# Shaping a minibinder against Plexin-A4

A tryptophan on a β-strand is the most distinctive residue of this site on the IPT/TIG domain of mouse Plexin-A4. The binder is a 94-residue helical protein that meets the site mainly with its second and third helices.

Target sequence: PTIVRIEPEWSIVSGNTPIAVWGTHLDLIQNPQIRAKHGGKEHINICEVLNATEMTCQAPALALGPDHQSDLTERPEEFGFILDNVQSLLILNKTNFTYY

Starting binder sequence: HDNAPGSKKELKILRELVEEVAKAYRKKVAKNPQYRKMTDDFVKLALRRIKKGLTRKQMRTLVHFTEPMGNFFGVAKEVEKLVKDYRKKMKAAQ

Co-folded model of the target and the binder:
Amino acid sequence: PTIVRIEPEWSIVSGNTPIAVWGTHLDLIQNPQIRAKHGGKEHINICEVLNATEMTCQAPALALGPDHQSDLTERPEEFGFILDNVQSLLILNKTNFTYY
Amino acid sequence: HDNAPGSKKELKILRELVEEVAKAYRKKVAKNPQYRKMTDDFVKLALRRIKKGLTRKQMRTLVHFTEPMGNFFGVAKEVEKLVKDYRKKMKAAQ
């Protein structure tokens, strides 16, 4: 499976922003998940495969502590997908996914 | 400059923008519970940040986010007009 594009390339920090995902052979994935690594912690949410070229995911929420002093944007250290377990991790190196 | 706090007048103008874009979002997404919650979360956080105070850089970041959200909800043209009006008011206030 490959990931070609996602839309949008942002989410609110509370998560569950619907992310449309386009790719190839997505129907071969049994348990797709969307993943953001931020502050050394992994944040994961669900995906649903629609067909071989499309799936939808819910953006993960970032667990920002009550004392977190943030600029109004956060960029995860890693952003991507877990395809069929943690051993099938796909990281989107060219996507600058931004939390607001 | 960028790290300087926004004045009370500048923050009031920004709060008015957030309230106006929120109206545009809510009118469009009223029947979509997921988008309605996204809008409510955005507005709640934005207004809290404005009340606490923002640097001018942070104000620009908040304004910037209204446009991709407007495009996502399908009200990009209305949000563009509101942001343009906001920029006129901010120029006059500075």

All structures and binding effects here are computed predictions, not experimental findings. Residues belong to the binder unless marked as the target's, and the starting sequence is the first lead.

## Helix 3 and the target's tryptophan

The first design swaps two helix 3 residues, M69I and F72M. M69 touches target W10, while F72 lies against target P8, W10 and P18. Relative to the current lead, the pair makes the predicted interaction neither stronger nor weaker. I69 and M72 keep the same partners, suggesting that other hydrophobic side chains can do this job. The lead is unchanged.

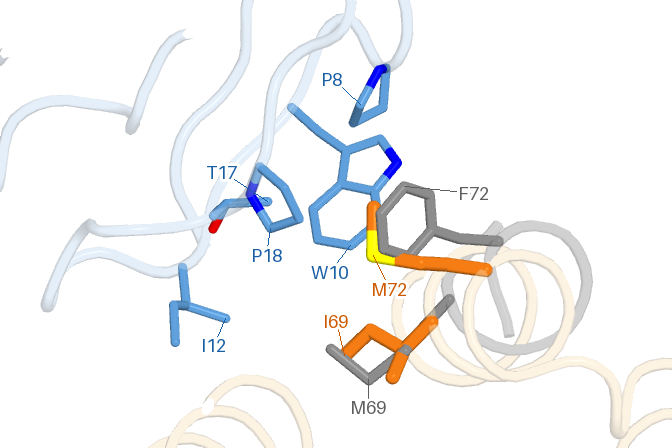
F72M and M69I beside target P8, W10, I12, T17 and P18, with old side chains gray, new ones orange and target residues blue. Dashes in these pictures mark polar contacts in a single prediction; only those that persist from model to model count as bonds in the text.

Next come Q58V and F65E, also on helix 3. Q58 rests on target L72, and F65 spans target W10, I12 and Y100. All told, this variant is predicted to bind far more weakly, and it is dropped. It has no reliable pose from which to read contacts. Burying a charge among hydrophobic residues is probably costly, but either swap could be responsible.

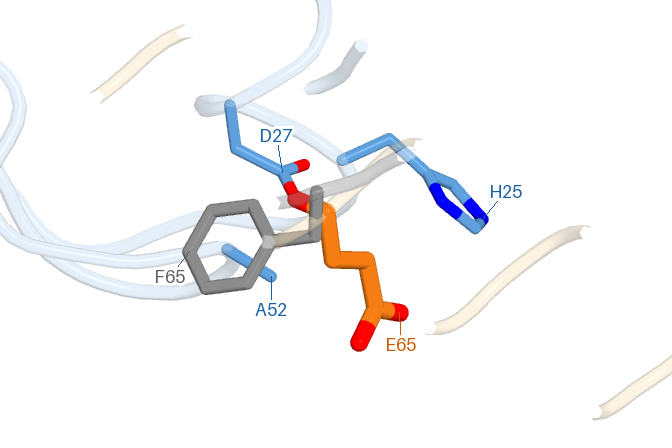
F65E, with the lead overlaid on the variant's pose and target H25, D27 and A52 drawn.

## Around the target's prolines

Y35I replaces a helix 2 tyrosine that leans on target P18. The predicted change in binding is a decrease, so Y35 stays. I35 still touches that proline, but among other shifts, Q34 loses its hydrogen bond to target Q58. A flat ring may fit against proline better than a branched chain does.

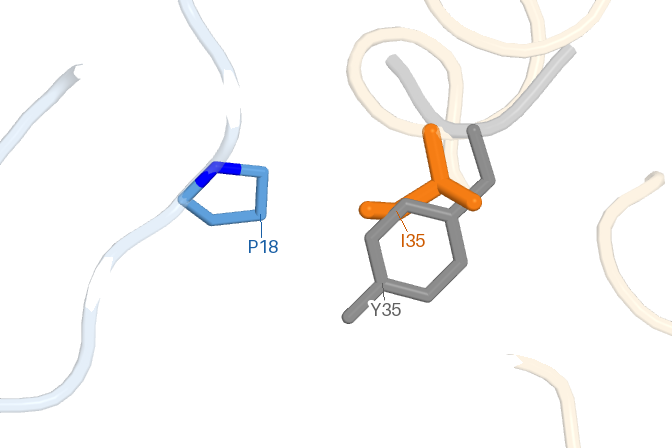
Y35I beside target P18.

P68V and F72Q alter a helix 3 proline that touches target W10 and the phenylalanine on target P8, W10 and P18. The variant is modelled to engage the target about as strongly as the current lead, and is not kept. V68 retains target W10, while Q72 reaches only target P8 and W10. Q34 loses both hydrogen bonds, but K57 gains a salt bridge to target D71, so gains and losses may cancel.

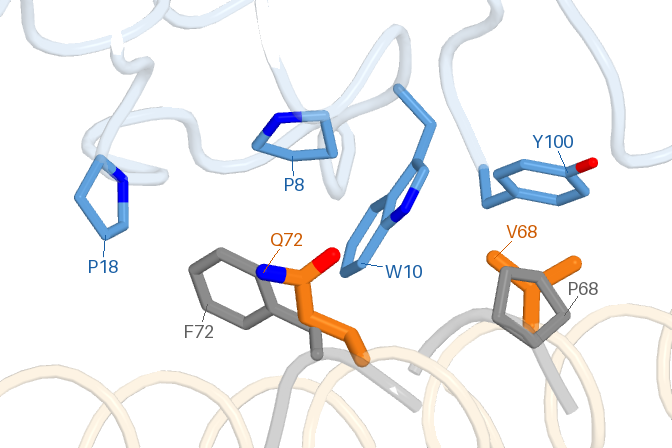
F72Q and P68V with target P8, W10, P18 and Y100.

Another design replaces the same two residues around target W10, this time with P68V and F72W. It is predicted to perform better than the current lead, and both swaps carry forward. V68 touches target W10, W72 covers target E7, P8 and W10, and H64 picks up target Y100. Only position 72 differs from the previous design, so tryptophan outdoes glutamine here, probably by offering a broader packing surface.

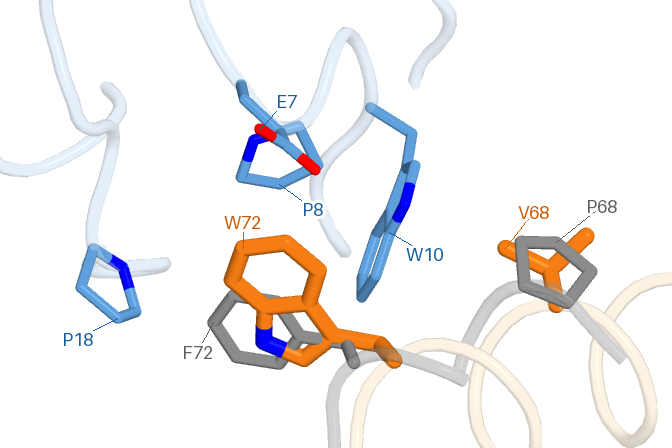
F72W and P68V with target E7, P8, W10 and P18.

## The target's I12, Y100 and the loop around its L72

A24V changes a helix 1 residue with no lasting target contact, and L45I changes a helix 2 residue that only grazes target V13 and Y100. Together they leave the predicted interaction about as strong as the current lead's, and neither is kept. V24 still has no steady partner, while I45 meets target I12. An added contact need not mean a gain.

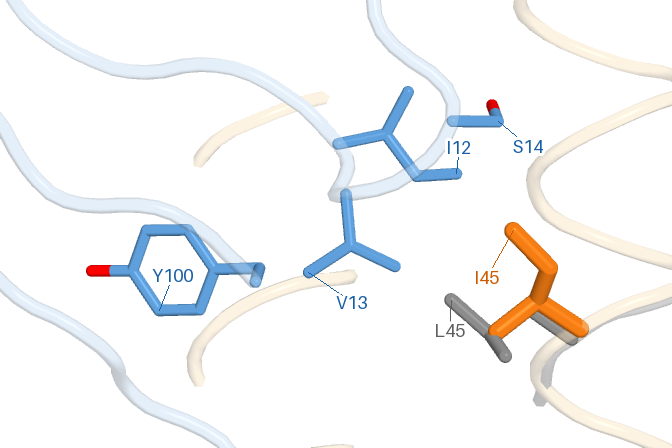
L45I among target I12, V13, S14 and Y100.

Q58L replaces a glutamine that, in the current lead, touches target L72 and hydrogen-bonds to the backbone of target S70. Overall, the variant is expected to bind far more weakly, so Q58 stays. Its placement on the target is too uncertain to describe. Leucine is similar in size but its side chain cannot hydrogen-bond, which suggests that the amide helps anchor this loop.

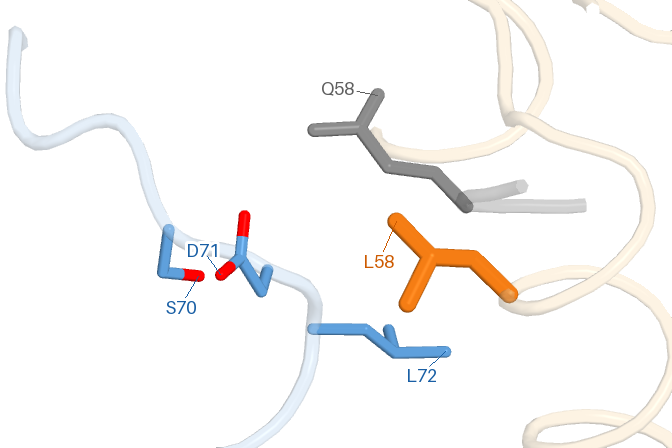
Q58L beside target S70, D71 and L72.

F65L and W72Q exchange two aromatic rings, the first on target W10, I12 and Y100, the second on target E7, P8 and W10. The computed effect on binding is a large decrease, and the pair is dropped. L65 loses target I12, and Q72 loses target E7. Thinner hydrophobic cover around target W10 is a plausible cause.

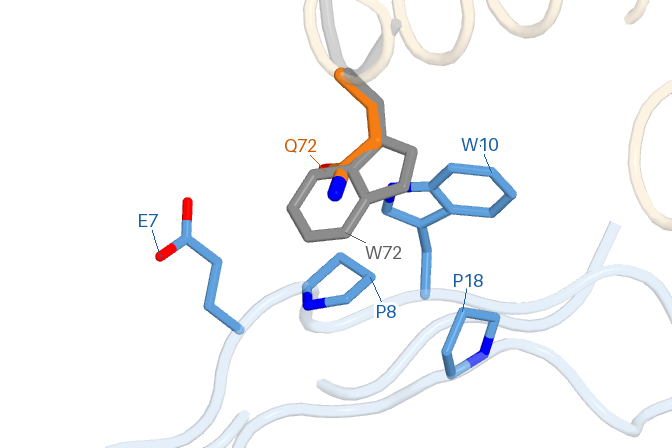
W72Q with target E7, P8, W10 and P18.

The following design makes F65L alone, replacing the ring that spans target W10, I12 and Y100. It is predicted to engage the target about as strongly as the current lead, which stays in place. L65 touches only target Y100, so the ring seems dispensable in this setting. The previous loss therefore points to W72Q, alone or in combination with F65L.

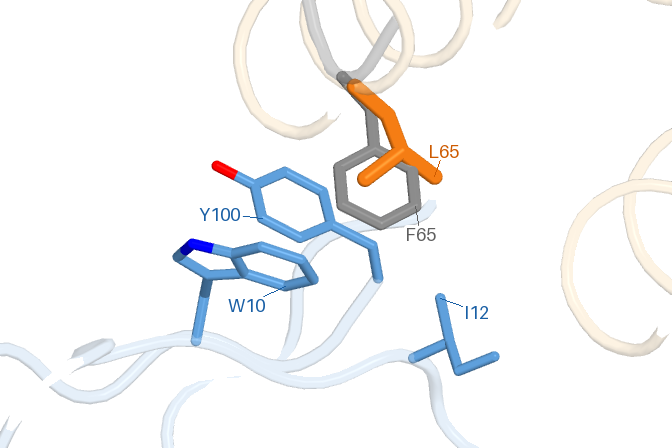
F65L with target W10, I12 and Y100.

Q58K puts a positive charge where glutamine contacts target S70 and L72. Against the target, this variant is predicted to perform slightly worse than the current lead, and it is set aside. K58 trades both contacts for a salt bridge to target D71. That polar link may partly replace the hydrogen bond, as leucine could not.

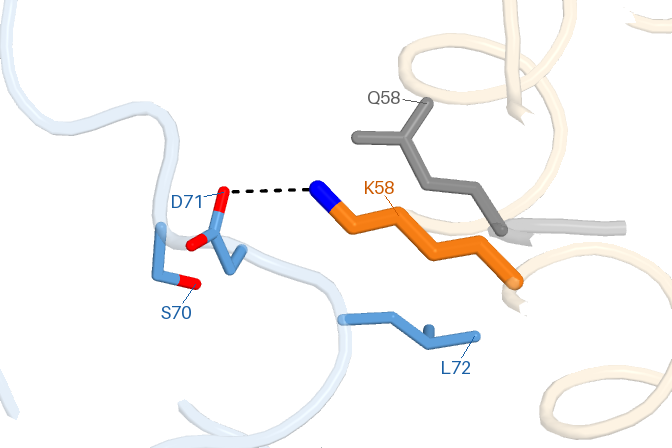
Q58K beside target S70, D71 and L72.

F65I revisits the ring on target W10, I12 and Y100, alongside L82Y at a helix 4 position with no steady target partner. The pair makes modelled binding neither stronger nor weaker than the current lead's, and is not adopted. I65 touches only target Y100, and Y82 gains no partner. M38 now reaches target I12, perhaps making up for some lost packing.

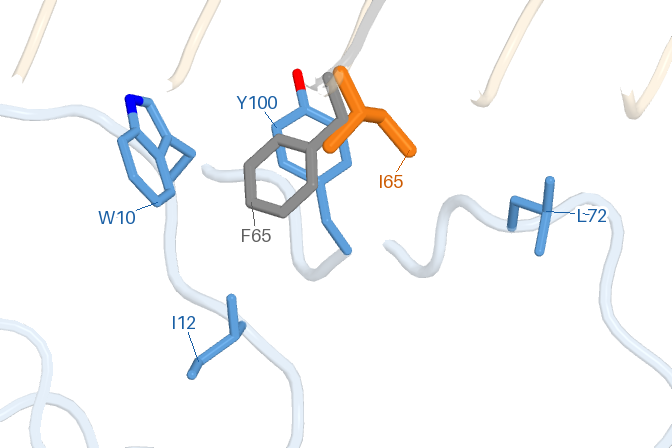
F65I with target W10, I12, L72 and Y100.

## The target's W10 and the surrounding surface

V68L lengthens a helix 3 side chain that touches only target W10. On balance, the variant is predicted to bind slightly more strongly, and it becomes the current lead. L68 contacts both target W10 and Y100, so its extra reach probably helps by bridging the two rings.

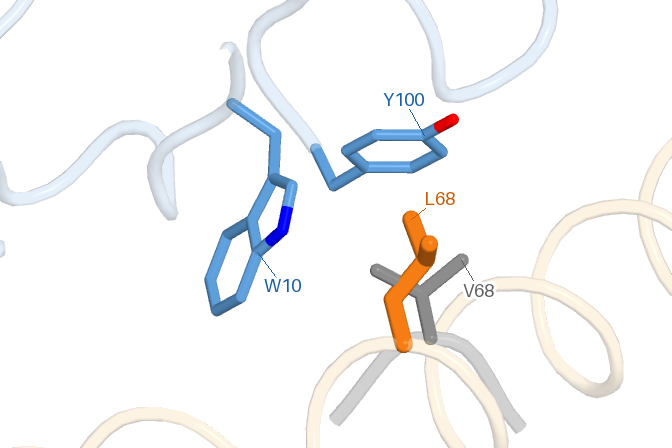
V68L with target W10 and Y100.

M69I and W72M change the methionine on target W10 and the tryptophan on target E7, P8 and W10. Predicted binding increases, and both swaps carry forward. I69 keeps target W10, and M72 keeps target P8 and W10. No new contact explains the gain, and neither swap can claim it alone. The same two residues made no clear difference beside P68, so they may fit better beside L68.

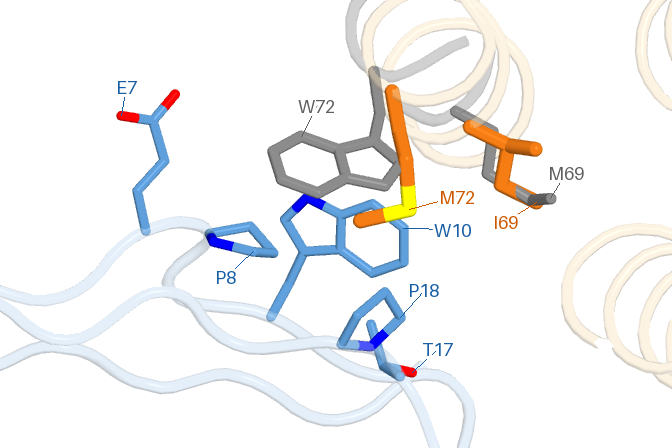
W72M and M69I with target E7, P8, W10, T17 and P18.

F65L now comes with D85A. F65 still spans target W10, I12 and Y100, while D85, on helix 4, has no persistent target contact. The variant is expected to engage the target less strongly than the current lead, and is dropped. L65 keeps all three partners, but among other shifts, Q58 loses its bond to target S70. Since F65L was tolerated earlier, the cost may come from D85A or from the changed neighbours on helix 3.

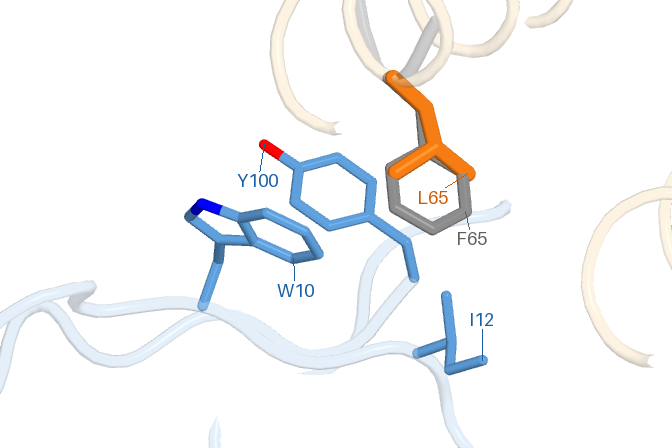
F65L against target W10, I12 and Y100.

R49K and I69M alter a helix 2 arginine lying on target L72 and the isoleucine on target W10. This design is predicted to perform worse than the current lead, so neither swap is kept. Both new residues retain those partners, leaving the contacts with no clear explanation. Undoing a snug isoleucine fit could matter, as could losing arginine's broad tip.

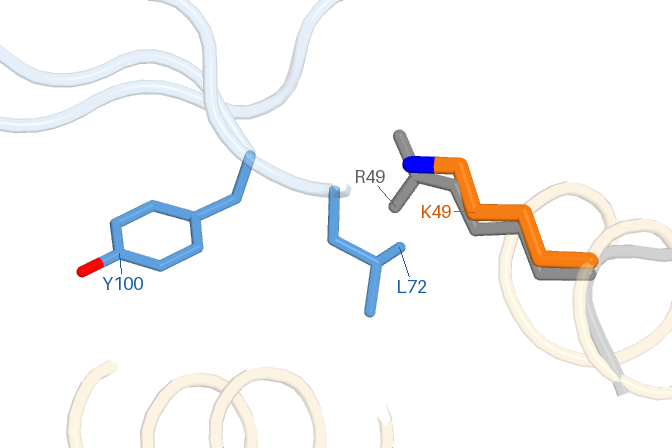
R49K with target L72 and Y100.

## The whole interface

The best design differs from the start by P68L, M69I and F72M, and is predicted to bind far more strongly, through a confidently modelled interface.

Final binder sequence: HDNAPGSKKELKILRELVEEVAKAYRKKVAKNPQYRKMTDDFVKLALRRIKKGLTRKQMRTLVHFTELIGNMFGVAKEVEKLVKDYRKKMKAAQ

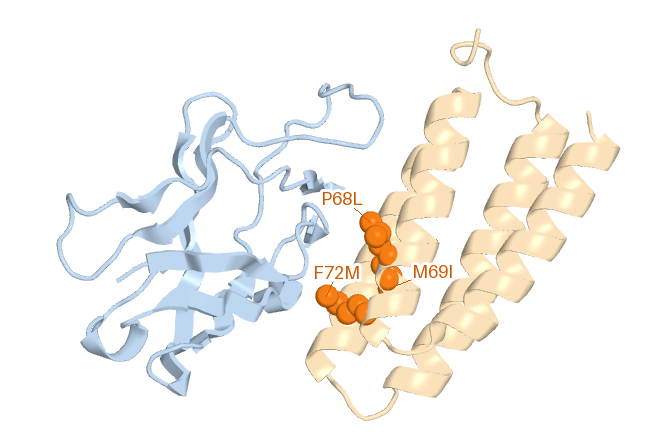
The final complex, with the target pale blue, the binder pale orange and side chains that differ from the start as orange spheres.

The predictions favor a hydrophobic face on helix 3 around target W10. F65 and L68 link that tryptophan to target Y100, I69 rests against it, and M72 extends the cover to target P8. Their combined fit seems to matter more than bulk. Position 65 accepts leucine or isoleucine in some settings, but no replacement tried improves on phenylalanine.

At the target loop, the predictions favor glutamine at binder position 58, bonded to the backbone of target S70, while R49, L54 and T61 surround target L72. On helix 2, they favor aromatic Y35 against target P18. Polar Q34 and D41 supply hydrogen bonds there, though neither is varied.

The changes to avoid are an aliphatic residue at position 58, where even lysine carries a slight predicted cost, and isoleucine at 35. Paired swaps also suggest caution with a charge at 65, or with a polar residue at 72 when 65 is made smaller.